# Tuning an antibody against a Methylobacterium protease inhibitor I42 family protein

The target is a protease inhibitor I42 family protein from Methylobacterium, possibly a single domain of it: MSTSTKHGVAKVGDDGTVALSAPADGVGGFRWQLELPPEVGTLVSREQSPGGAVGAGSETTFIVKVNDPDGGPVQLVKKRPWEQQPVEVLRYTISRD

The starting antibody Fv, numbered sequentially along each chain, is: VH: EVKLQESGGGLVQPGGSMKLSCVASGFTFSDHYMSWVRQSPEKGLEWVAEIGTKSYNYATHYAESVKGKFIISRDDSKSRLYLQMNSLRAEDTGIYYCVLYTPGGDSGQYWGQGTSVTVSS VL: DIQLTQSPAFMAASPGEKVTITCSVSSSVASGLFHWYQQKSETSPKPWIYGASNLASGVPVRFSGSGSGTSYSLTISSMEAEDAATYYCQQIDQIPSTFGGGTKLEIK

A model of the two together, with the target as the first chain:
Amino acid sequence: MSTSTKHGVAKVGDDGTVALSAPADGVGGFRWQLELPPEVGTLVSREQSPGGAVGAGSETTFIVKVNDPDGGPVQLVKKRPWEQQPVEVLRYTISRD
Amino acid sequence: EVKLQESGGGLVQPGGSMKLSCVASGFTFSDHYMSWVRQSPEKGLEWVAEIGTKSYNYATHYAESVKGKFIISRDDSKSRLYLQMNSLRAEDTGIYYCVLYTPGGDSGQYWGQGTSVTVSS
Amino acid sequence: DIQLTQSPAFMAASPGEKVTITCSVSSSVASGLFHWYQQKSETSPKPWIYGASNLASGVPVRFSGSGSGTSYSLTISSMEAEDAATYYCQQIDQIPSTFGGGTKLEIK
């Protein structure tokens, strides 16, 4: 099993929240999990939505109320909860600008 | 030896209901996610639904085409997987397979032989 | 939903010929959650290649799989009569899981 890592940037909105998006959860218990340092912020919601375009995948979105965007590393990991090795990692830089 | 055997298919009129069953053996059924996949000439292979284990509160997911119509369930004490199908339409016609998910590193998926469902007036 | 497009839809090969079947995926998926199946008439699909490149138990070594992201292939190094079947690709990386439309492979 191999792990892929991608990077993204997310901008804090006018309401002080940021949306951290990933593709949908996988079949068989593969789920996106947010690794969020408490100094960065708090999780508000976790939602899934259908993809917009034909052939597009669905999205899993974590809404975070941001406190200190530089308070530590933020990432989403896709794995089964009992397994240690994720199949995919999305690292996020949070920007107020 | 893993064995999966489906039953409960047959002919049903549009708007009708049917409940499929799958008996499992050769593994600890309660430890594994299970799913249903169907196959028809018009749509090919189509994932239908999955159900998780007790430790994941038996979480379910459905294909959009069957959401609100089909209910996947399991009875771990009997090693059985079920699919309750309601409001059936012609496009639900196909062969329905019981599928065992395995961890990615130790074996592939296992499929039953299938049970045929025909929705026709 | 992730769309898988197999190519070709149909082909015939003589004994000994090299065969390549491709599967194009509309958005990147983890290769460890990408699979191939072989299906013969009146039987259920059989797992054939899992995690893009690993042969299922009992699959002849003339089969191989490769690819990552959005592009995957199944190769038969030397066609044999018993390889005539329909081959399907599948991703389980994103709900809903989806399959390709199949490639029907015949022996000439």

All structures and binding changes here are computed, and none is confirmed by measurement.

## Heavy-chain tyrosine 56 to histidine

Problem: Is this CDR-H2 variant predicted to bind worse than the starting design?

Solution: No, about equally. Tyr56 rests against target Pro81 and Trp82, while the smaller histidine ring reaches only Trp82. The proline contact seems dispensable here, and the starting design remains the running best.

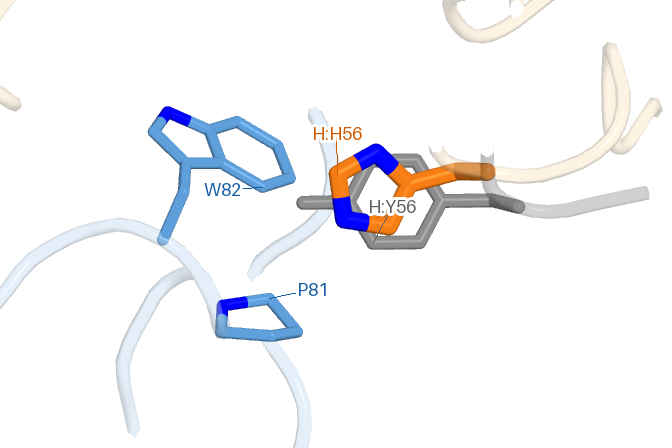
Heavy-chain tyrosine 56 to histidine near target Pro81 and Trp82, with the old side chain gray, the new one orange and target residues blue. The close-ups each come from a single predicted structure, whose polar contacts are dashed; the description keeps to bonds found in a majority of the models.

## Light-chain aspartate 93 to alanine and serine 97 to glutamate

Problem: What happens to predicted binding with these CDR-L3 substitutions?

Solution: It gets weaker. Asp93 forms a salt bridge with target Lys78 and backbone hydrogen bonds to Lys78 and Gly26, while Ser97 lies against target Val27. The candidate has no reliable placement on the target. Removing the salt bridge or putting a charge beside valine could each be responsible.

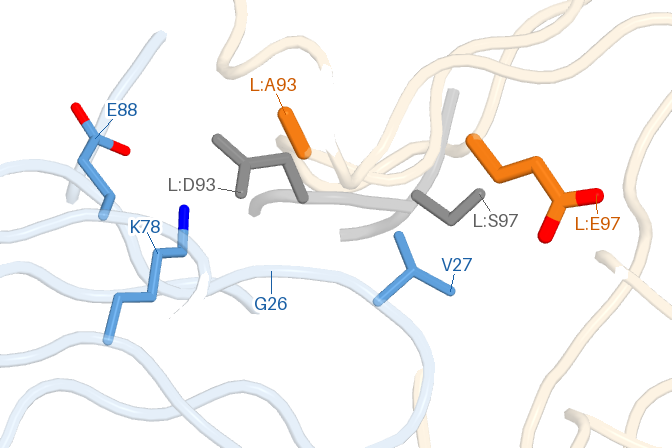
Light-chain aspartate 93 to alanine and serine 97 to glutamate, with target Gly26, Val27, Lys78 and Glu88.

## Heavy-chain glutamate 50 to asparagine and glycine 105 to methionine

Problem: How would you describe the predicted impact of this pair?

Solution: Strongly negative, most likely. Glu50 in CDR-H2 touches target Val27 and hydrogen-bonds to the Gly28 backbone; Gly105 in CDR-H3 only grazes target Met1. No dependable bound structure emerges. The shorter asparagine may miss the hydrogen bond, or methionine may strain a loop that needs glycine's flexibility.

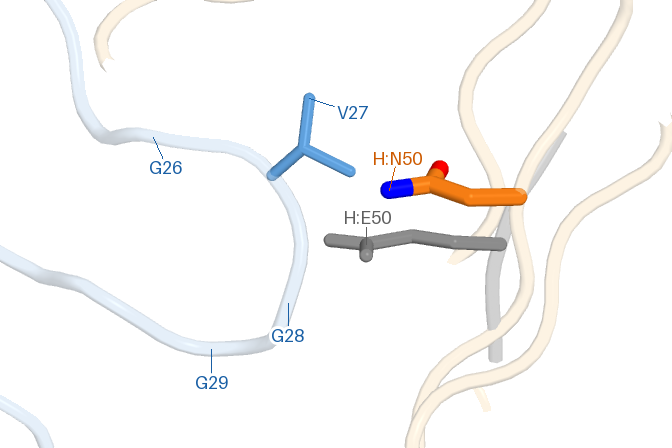
Heavy-chain glutamate 50 to asparagine, beside target Gly26, Val27, Gly28 and Gly29.

## Light-chain isoleucine 95 to valine

Problem: Is this CDR-L3 variant expected to bind worse than the running best?

Solution: No, about equally. Ile95 lies along target Asp25, Gly26 and Val27, with a backbone hydrogen bond to Asp25. Valine retains only the Val27 contact, which suggests the others add little in this arrangement. Isoleucine stays.

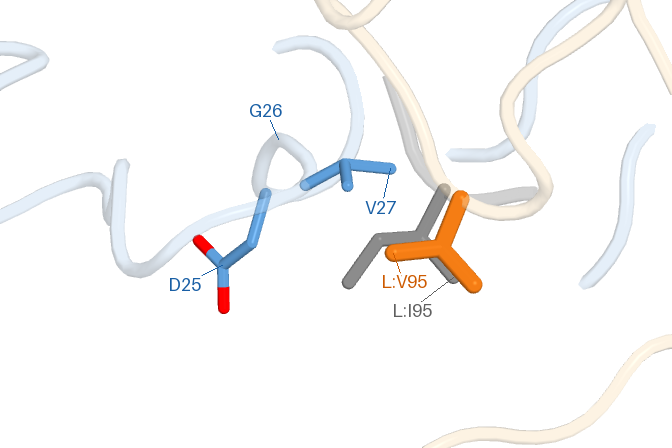
Light-chain isoleucine 95 to valine, with target Asp25, Gly26 and Val27.

## Heavy-chain tyrosine 33 to threonine and tyrosine 56 to methionine

Problem: What happens to modelled binding if we replace both rings?

Solution: It is roughly unchanged. Tyr33 in CDR-H1 covers target Gly28, Gly29 and Trp82, whereas threonine reaches only Gly28. Met56 keeps the tyrosine's contacts with target Pro81 and Trp82 and adds Gly29, and heavy-chain Glu50 gains a salt bridge to target Arg31. Gains may be offsetting losses, and neither substitution is kept.

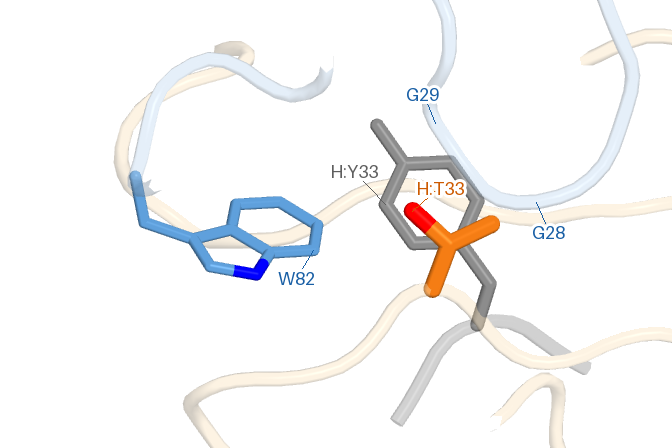
Heavy-chain tyrosine 33 to threonine, with target Gly28, Gly29 and Trp82.

## Heavy-chain tyrosine 101 to leucine and light-chain aspartate 93 to glycine

Problem: What impact would you predict for this pair?

Solution: Negative, most likely. Tyr101 in CDR-H3 presses against target Val27 and Gly28, and Asp93 pairs with target Lys78. Leucine lacks the flat ring, while glycine removes the charge and may loosen CDR-L3. With the candidate's position on the target uncertain, neither can be singled out.

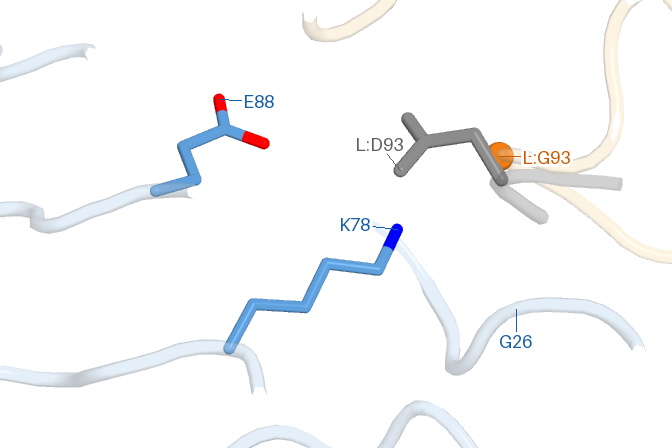
Light-chain aspartate 93 to glycine, with target Gly26, Lys78 and Glu88.

## Light-chain serine 97 to threonine

Problem: Is the Thr97 variant predicted to bind worse than the running best?

Solution: Yes, far worse. Ser97 sits against target Val27, and with threonine the complex cannot be modelled with confidence. The only addition is a methyl group, so there may be no room for a branched side chain here. Serine stays.

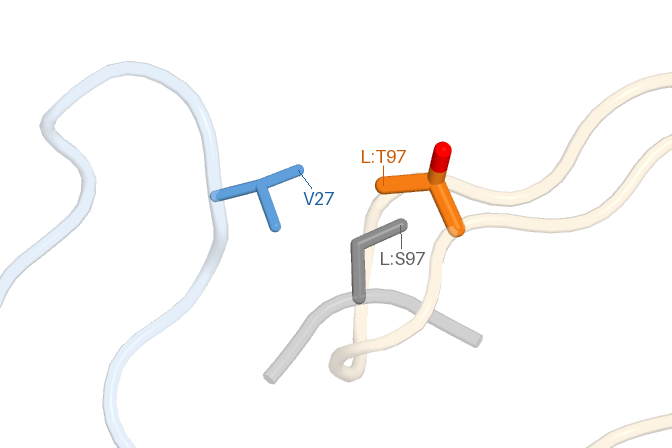
Light-chain serine 97 to threonine, next to target Val27.

## Heavy-chain tyrosine 33 to phenylalanine

Problem: What happens to predicted binding if we remove this hydroxyl?

Solution: It improves. The ring stays on target Gly28 and Gly29 but leaves Trp82, and the antibody shifts. Heavy-chain Tyr56 now touches target Gly29 and Arg31 and hydrogen-bonds to the Gly29 backbone. Light-chain Ser26 and Asp93 lose their hydrogen bonds to target Gly55 and Gly26, respectively.

Glycines leave their backbone exposed, which suits a flat ring, and losing the hydroxyl may let the heavy chain settle more favorably there. This candidate becomes the running best.

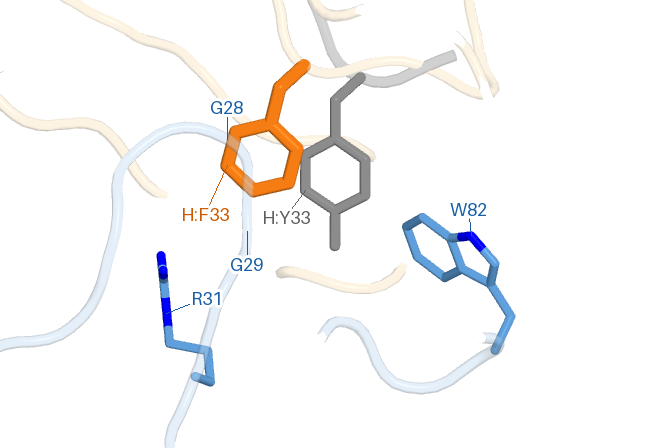
Heavy-chain tyrosine 33 to phenylalanine, with target Gly28, Gly29, Arg31 and Trp82.

## Heavy-chain phenylalanine 33 to asparagine and threonine 102 to tryptophan

Problem: How would you describe the expected effect of these substitutions?

Solution: Negative, most likely. Asn33 keeps the ring's contact with target Gly28 but misses Gly29. In CDR-H3, Trp102 merely brushes target Arg80, as threonine does. Light-chain Ile92 stops packing against target Val27, and new light-chain hydrogen bonds to target Gly55 and Ala56 apparently fail to compensate. Either substitution could contribute.

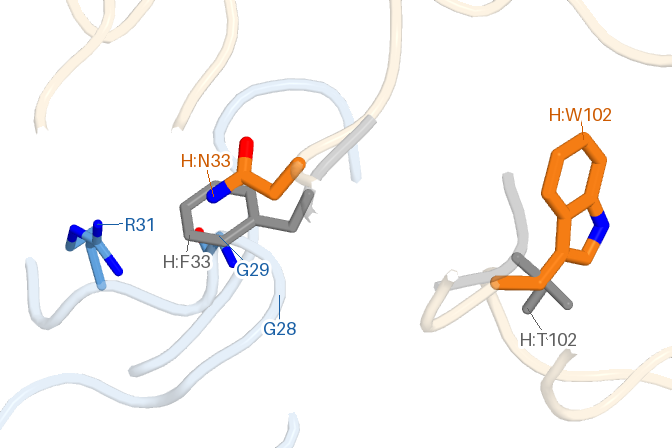
Heavy-chain phenylalanine 33 to asparagine and threonine 102 to tryptophan, with target Gly28, Gly29 and Arg31.

## Heavy-chain tyrosine 56 to aspartate

Problem: Is the Asp56 variant expected to bind worse than the running best?

Solution: Yes, worse. Tyr56 spans target Gly29, Arg31 and Pro81 and hydrogen-bonds to the Gly29 backbone. Aspartate trades all this for a salt bridge with Arg31. Other contacts appear, including heavy-chain Phe33 with target Trp82, but an exposed charge pair seems a poor replacement for a large side chain's packing.

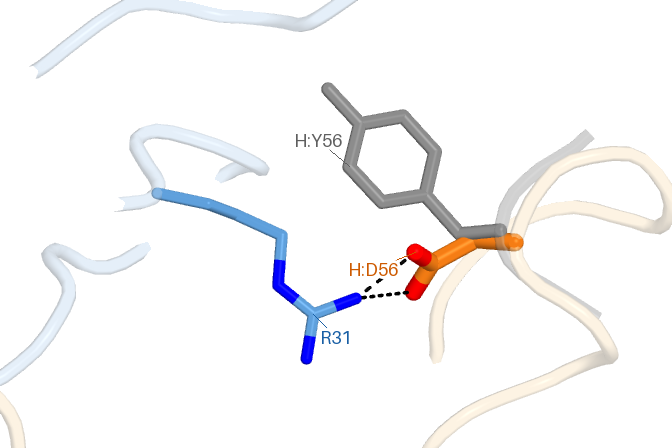
Heavy-chain tyrosine 56 to aspartate beside target Arg31, with the old binder laid onto the new pose.

## Heavy-chain phenylalanine 33 to isoleucine

Problem: What happens to computed binding with isoleucine here?

Solution: It gets weaker. Ile33 touches target Gly28 but no longer Gly29, and light-chain Ile92 loses its packing against target Val27. Both side chains are hydrophobic, so shape probably matters: a branched chain covers the glycines less well than a ring. Phenylalanine stays.

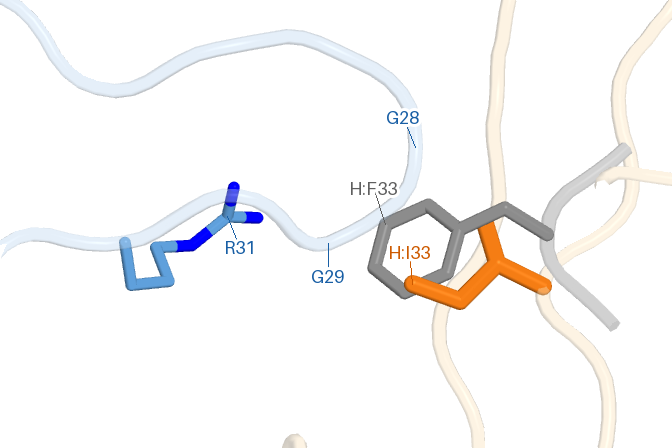
Heavy-chain phenylalanine 33 to isoleucine, with target Gly28, Gly29 and Arg31.

## Light-chain proline 96 to phenylalanine

Problem: What impact would you predict for this CDR-L3 substitution?

Solution: Strongly negative, most likely. Pro96 hardly touches target Gly55, yet the candidate finds no trustworthy binding position. That faint contact does not explain the result. Proline may instead shape the loop that carries the neighboring contact residues.

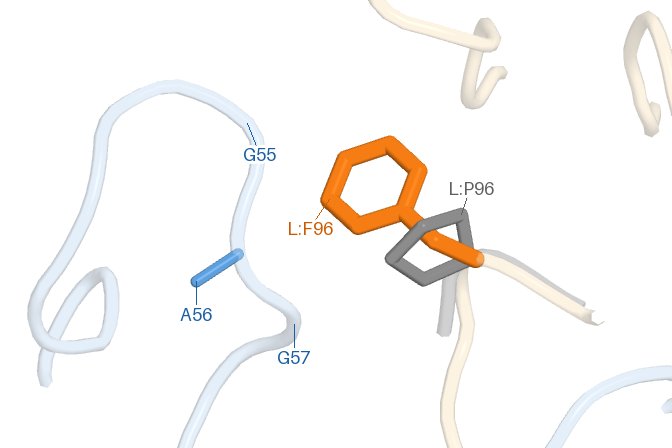
Light-chain proline 96 to phenylalanine, near target Gly55, Ala56 and Gly57.

## Heavy-chain tyrosine 56 to serine

Problem: Is the Ser56 variant predicted to bind worse than the running best?

Solution: Yes, worse. Serine gives up tyrosine's hold on target Gly29, Arg31 and Pro81 and makes no lasting contact of its own. The antibody shifts, and light-chain Ser28 gains a hydrogen bond to target Lys6, but heavy-chain Tyr101 leaves target Gly28 and light-chain Ile92 stops packing on target Val27. Position 56 seems to need reach, which histidine and methionine offer and aspartate and serine lack.

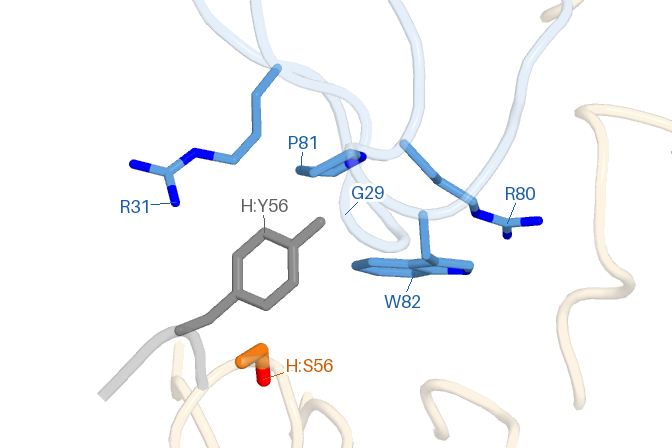
Heavy-chain tyrosine 56 to serine, with target Gly29, Arg31, Arg80, Pro81 and Trp82.

## Light-chain aspartate 93 to glutamate and glutamine 94 to tyrosine

Problem: What happens to predicted binding if we enlarge these CDR-L3 neighbors?

Solution: It gets much weaker. Asp93 pairs with target Lys78 while lying near the like-charged Glu88, and Gln94 rests on target Ala24. The candidate's placement is unreliable. Glutamate preserves the charge but might carry it too close to Glu88, or tyrosine might crowd Ala24.

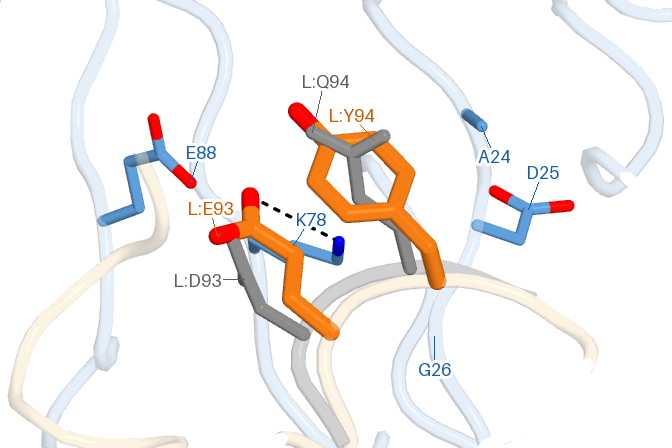
Light-chain aspartate 93 to glutamate and glutamine 94 to tyrosine, with target Ala24, Asp25, Gly26, Lys78 and Glu88.

## Heavy-chain phenylalanine 33 to glycine and light-chain glycine 32 to serine

Problem: How would you describe the modelled impact of this pair?

Solution: Strongly negative, most likely. Phe33 covers target Gly28 and Gly29, while Gly32 in CDR-L1 just skims target Ser2. No convincing complex is predicted. Removing the ring is a plausible cause, given the isoleucine result, but serine could also disturb CDR-L1.

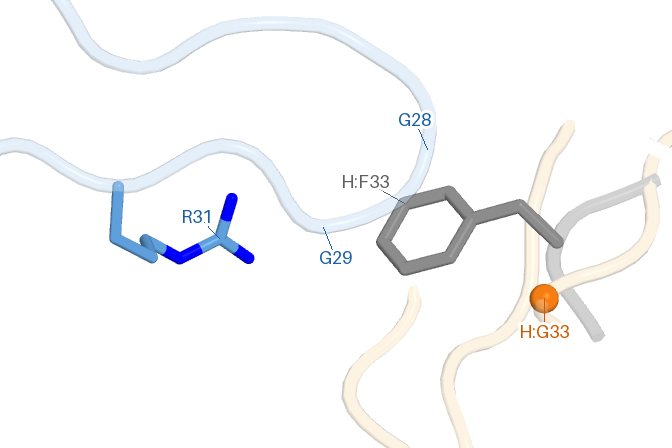
Heavy-chain phenylalanine 33 to glycine, with target Gly28, Gly29 and Arg31.

## Light-chain isoleucine 95 to tyrosine and serine 97 to alanine

Problem: Is this CDR-L3 variant expected to bind worse than the running best?

Solution: No, far better. Ile95 touches target Gly26 and Val27 and forms a backbone hydrogen bond with Asp25. Tyrosine drops that bond but lies across all three residues and hydrogen-bonds to target Arg31 and the Gly26 backbone. Ala97 packs against Val27, which serine only grazes in the running best. Heavy-chain Pro103 gains a backbone hydrogen bond to target Arg80, while heavy-chain Glu50 loses touch with Val27.

A ring with a polar tip plausibly suits this exposed backbone, and a small nonpolar side chain suits the valine. The credit cannot be divided, and both substitutions join Phe33 in the new running best.

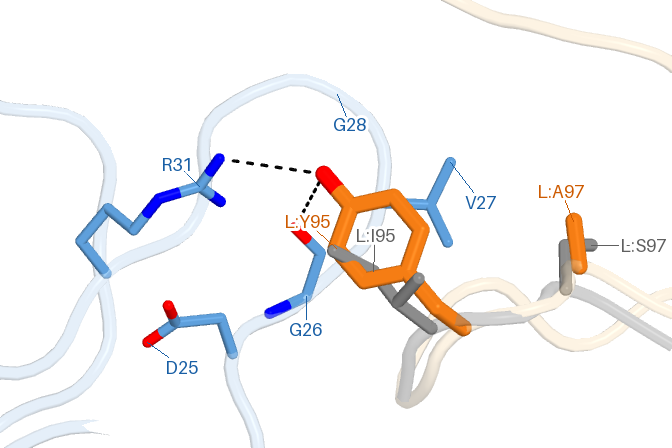
Light-chain isoleucine 95 to tyrosine and serine 97 to alanine, with target Asp25, Gly26, Val27, Gly28 and Arg31.

## Heavy-chain glycine 104 to leucine and light-chain glycine 51 to asparagine

Problem: What happens to predicted binding if we replace these glycines?

Solution: It is roughly unchanged. Gly104 in CDR-H3 barely reaches target Arg80 and Glu83, whereas leucine touches Val87 and forms a backbone hydrogen bond to Glu83. However, heavy-chain Pro103 loses its bond to target Arg80. In CDR-L2, position 51 swaps a faint contact with target Ser2 for one with Met1. The changes seem to cancel, and neither is kept.

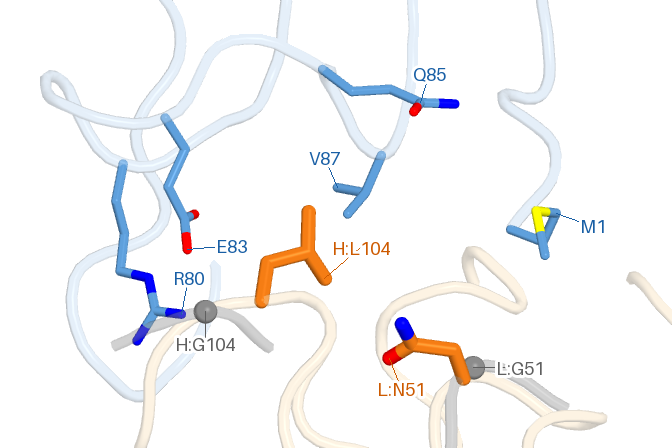
Heavy-chain glycine 104 to leucine and light-chain glycine 51 to asparagine, with target Met1, Arg80, Glu83, Gln85 and Val87.

## Light-chain alanine 30 to leucine and leucine 33 to glutamine

Problem: What impact would you predict for these CDR-L1 substitutions?

Solution: Strongly negative, most likely. Leu30 adds target Lys78 to alanine's contact with Glu88. Gln33 loses leucine's contact with Lys78 and puts a polar amide against target Phe30 and Val87. Heavy-chain Trp47 gains contact with target Val27, but heavy-chain Tyr56 lets go of target Gly29 and Pro103 loses its bond to target Arg80. A polar group on a hydrophobic patch may be costly, as may crowding near Lys78. The running best stands.

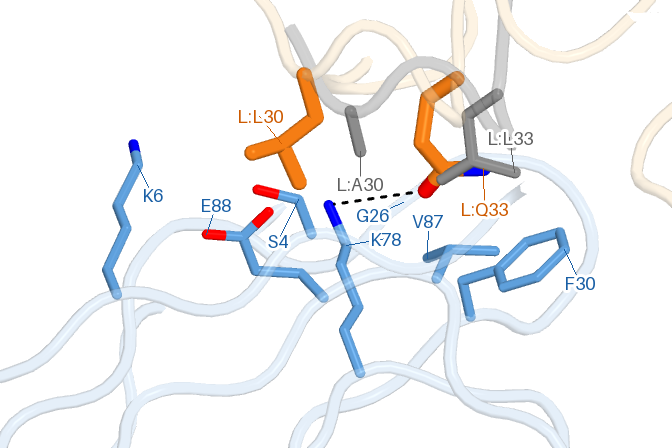
Light-chain alanine 30 to leucine and leucine 33 to glutamine, with target Ser4, Lys6, Gly26, Phe30, Lys78, Val87 and Glu88.

## What this target wants from a binder

The overall best design carries heavy-chain tyrosine 33 to phenylalanine, light-chain isoleucine 95 to tyrosine and light-chain serine 97 to alanine. It is predicted to bind far better than the start, with moderate confidence in its modelled interface.

Its sequence is: VH: EVKLQESGGGLVQPGGSMKLSCVASGFTFSDHFMSWVRQSPEKGLEWVAEIGTKSYNYATHYAESVKGKFIISRDDSKSRLYLQMNSLRAEDTGIYYCVLYTPGGDSGQYWGQGTSVTVSS VL: DIQLTQSPAFMAASPGEKVTITCSVSSSVASGLFHWYQQKSETSPKPWIYGASNLASGVPVRFSGSGSGTSYSLTISSMEAEDAATYYCQQIDQYPATFGGGTKLEIK

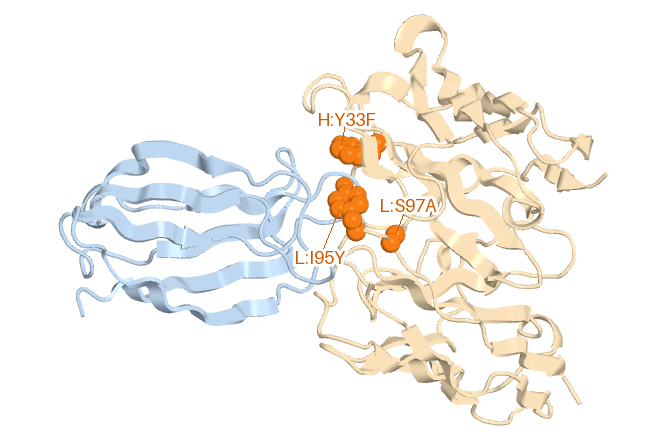
The final complex, with the target pale blue, the binder pale orange and side chains that differ from the start as orange spheres.

The predictions favor covering the target's glycine-rich loop from Asp25 to Gly29 with flat rings and hydrogen bonds. On the heavy chain, that means phenylalanine at 33 and a far-reaching side chain such as tyrosine at 56. On the light chain, it means tyrosine at 95 together with alanine at 97, beside target Val27, where light-chain Ile92 also binds in the model.

They also favor keeping heavy-chain Glu50 and Tyr101 against that loop, light-chain Asp93 paired with target Lys78, and hydrophobic light-chain Leu33 on target Phe30 and Val87. These preferences are less certain, since each position is only changed alongside another.

The predictions argue against short side chains at heavy-chain 56, giving up the ring at heavy-chain 33, branching at light-chain 97 and replacing light-chain Pro96 with a bulky ring. New salt bridges or peripheral hydrogen bonds appear to be poor compensation for a looser fit on the glycine-rich loop.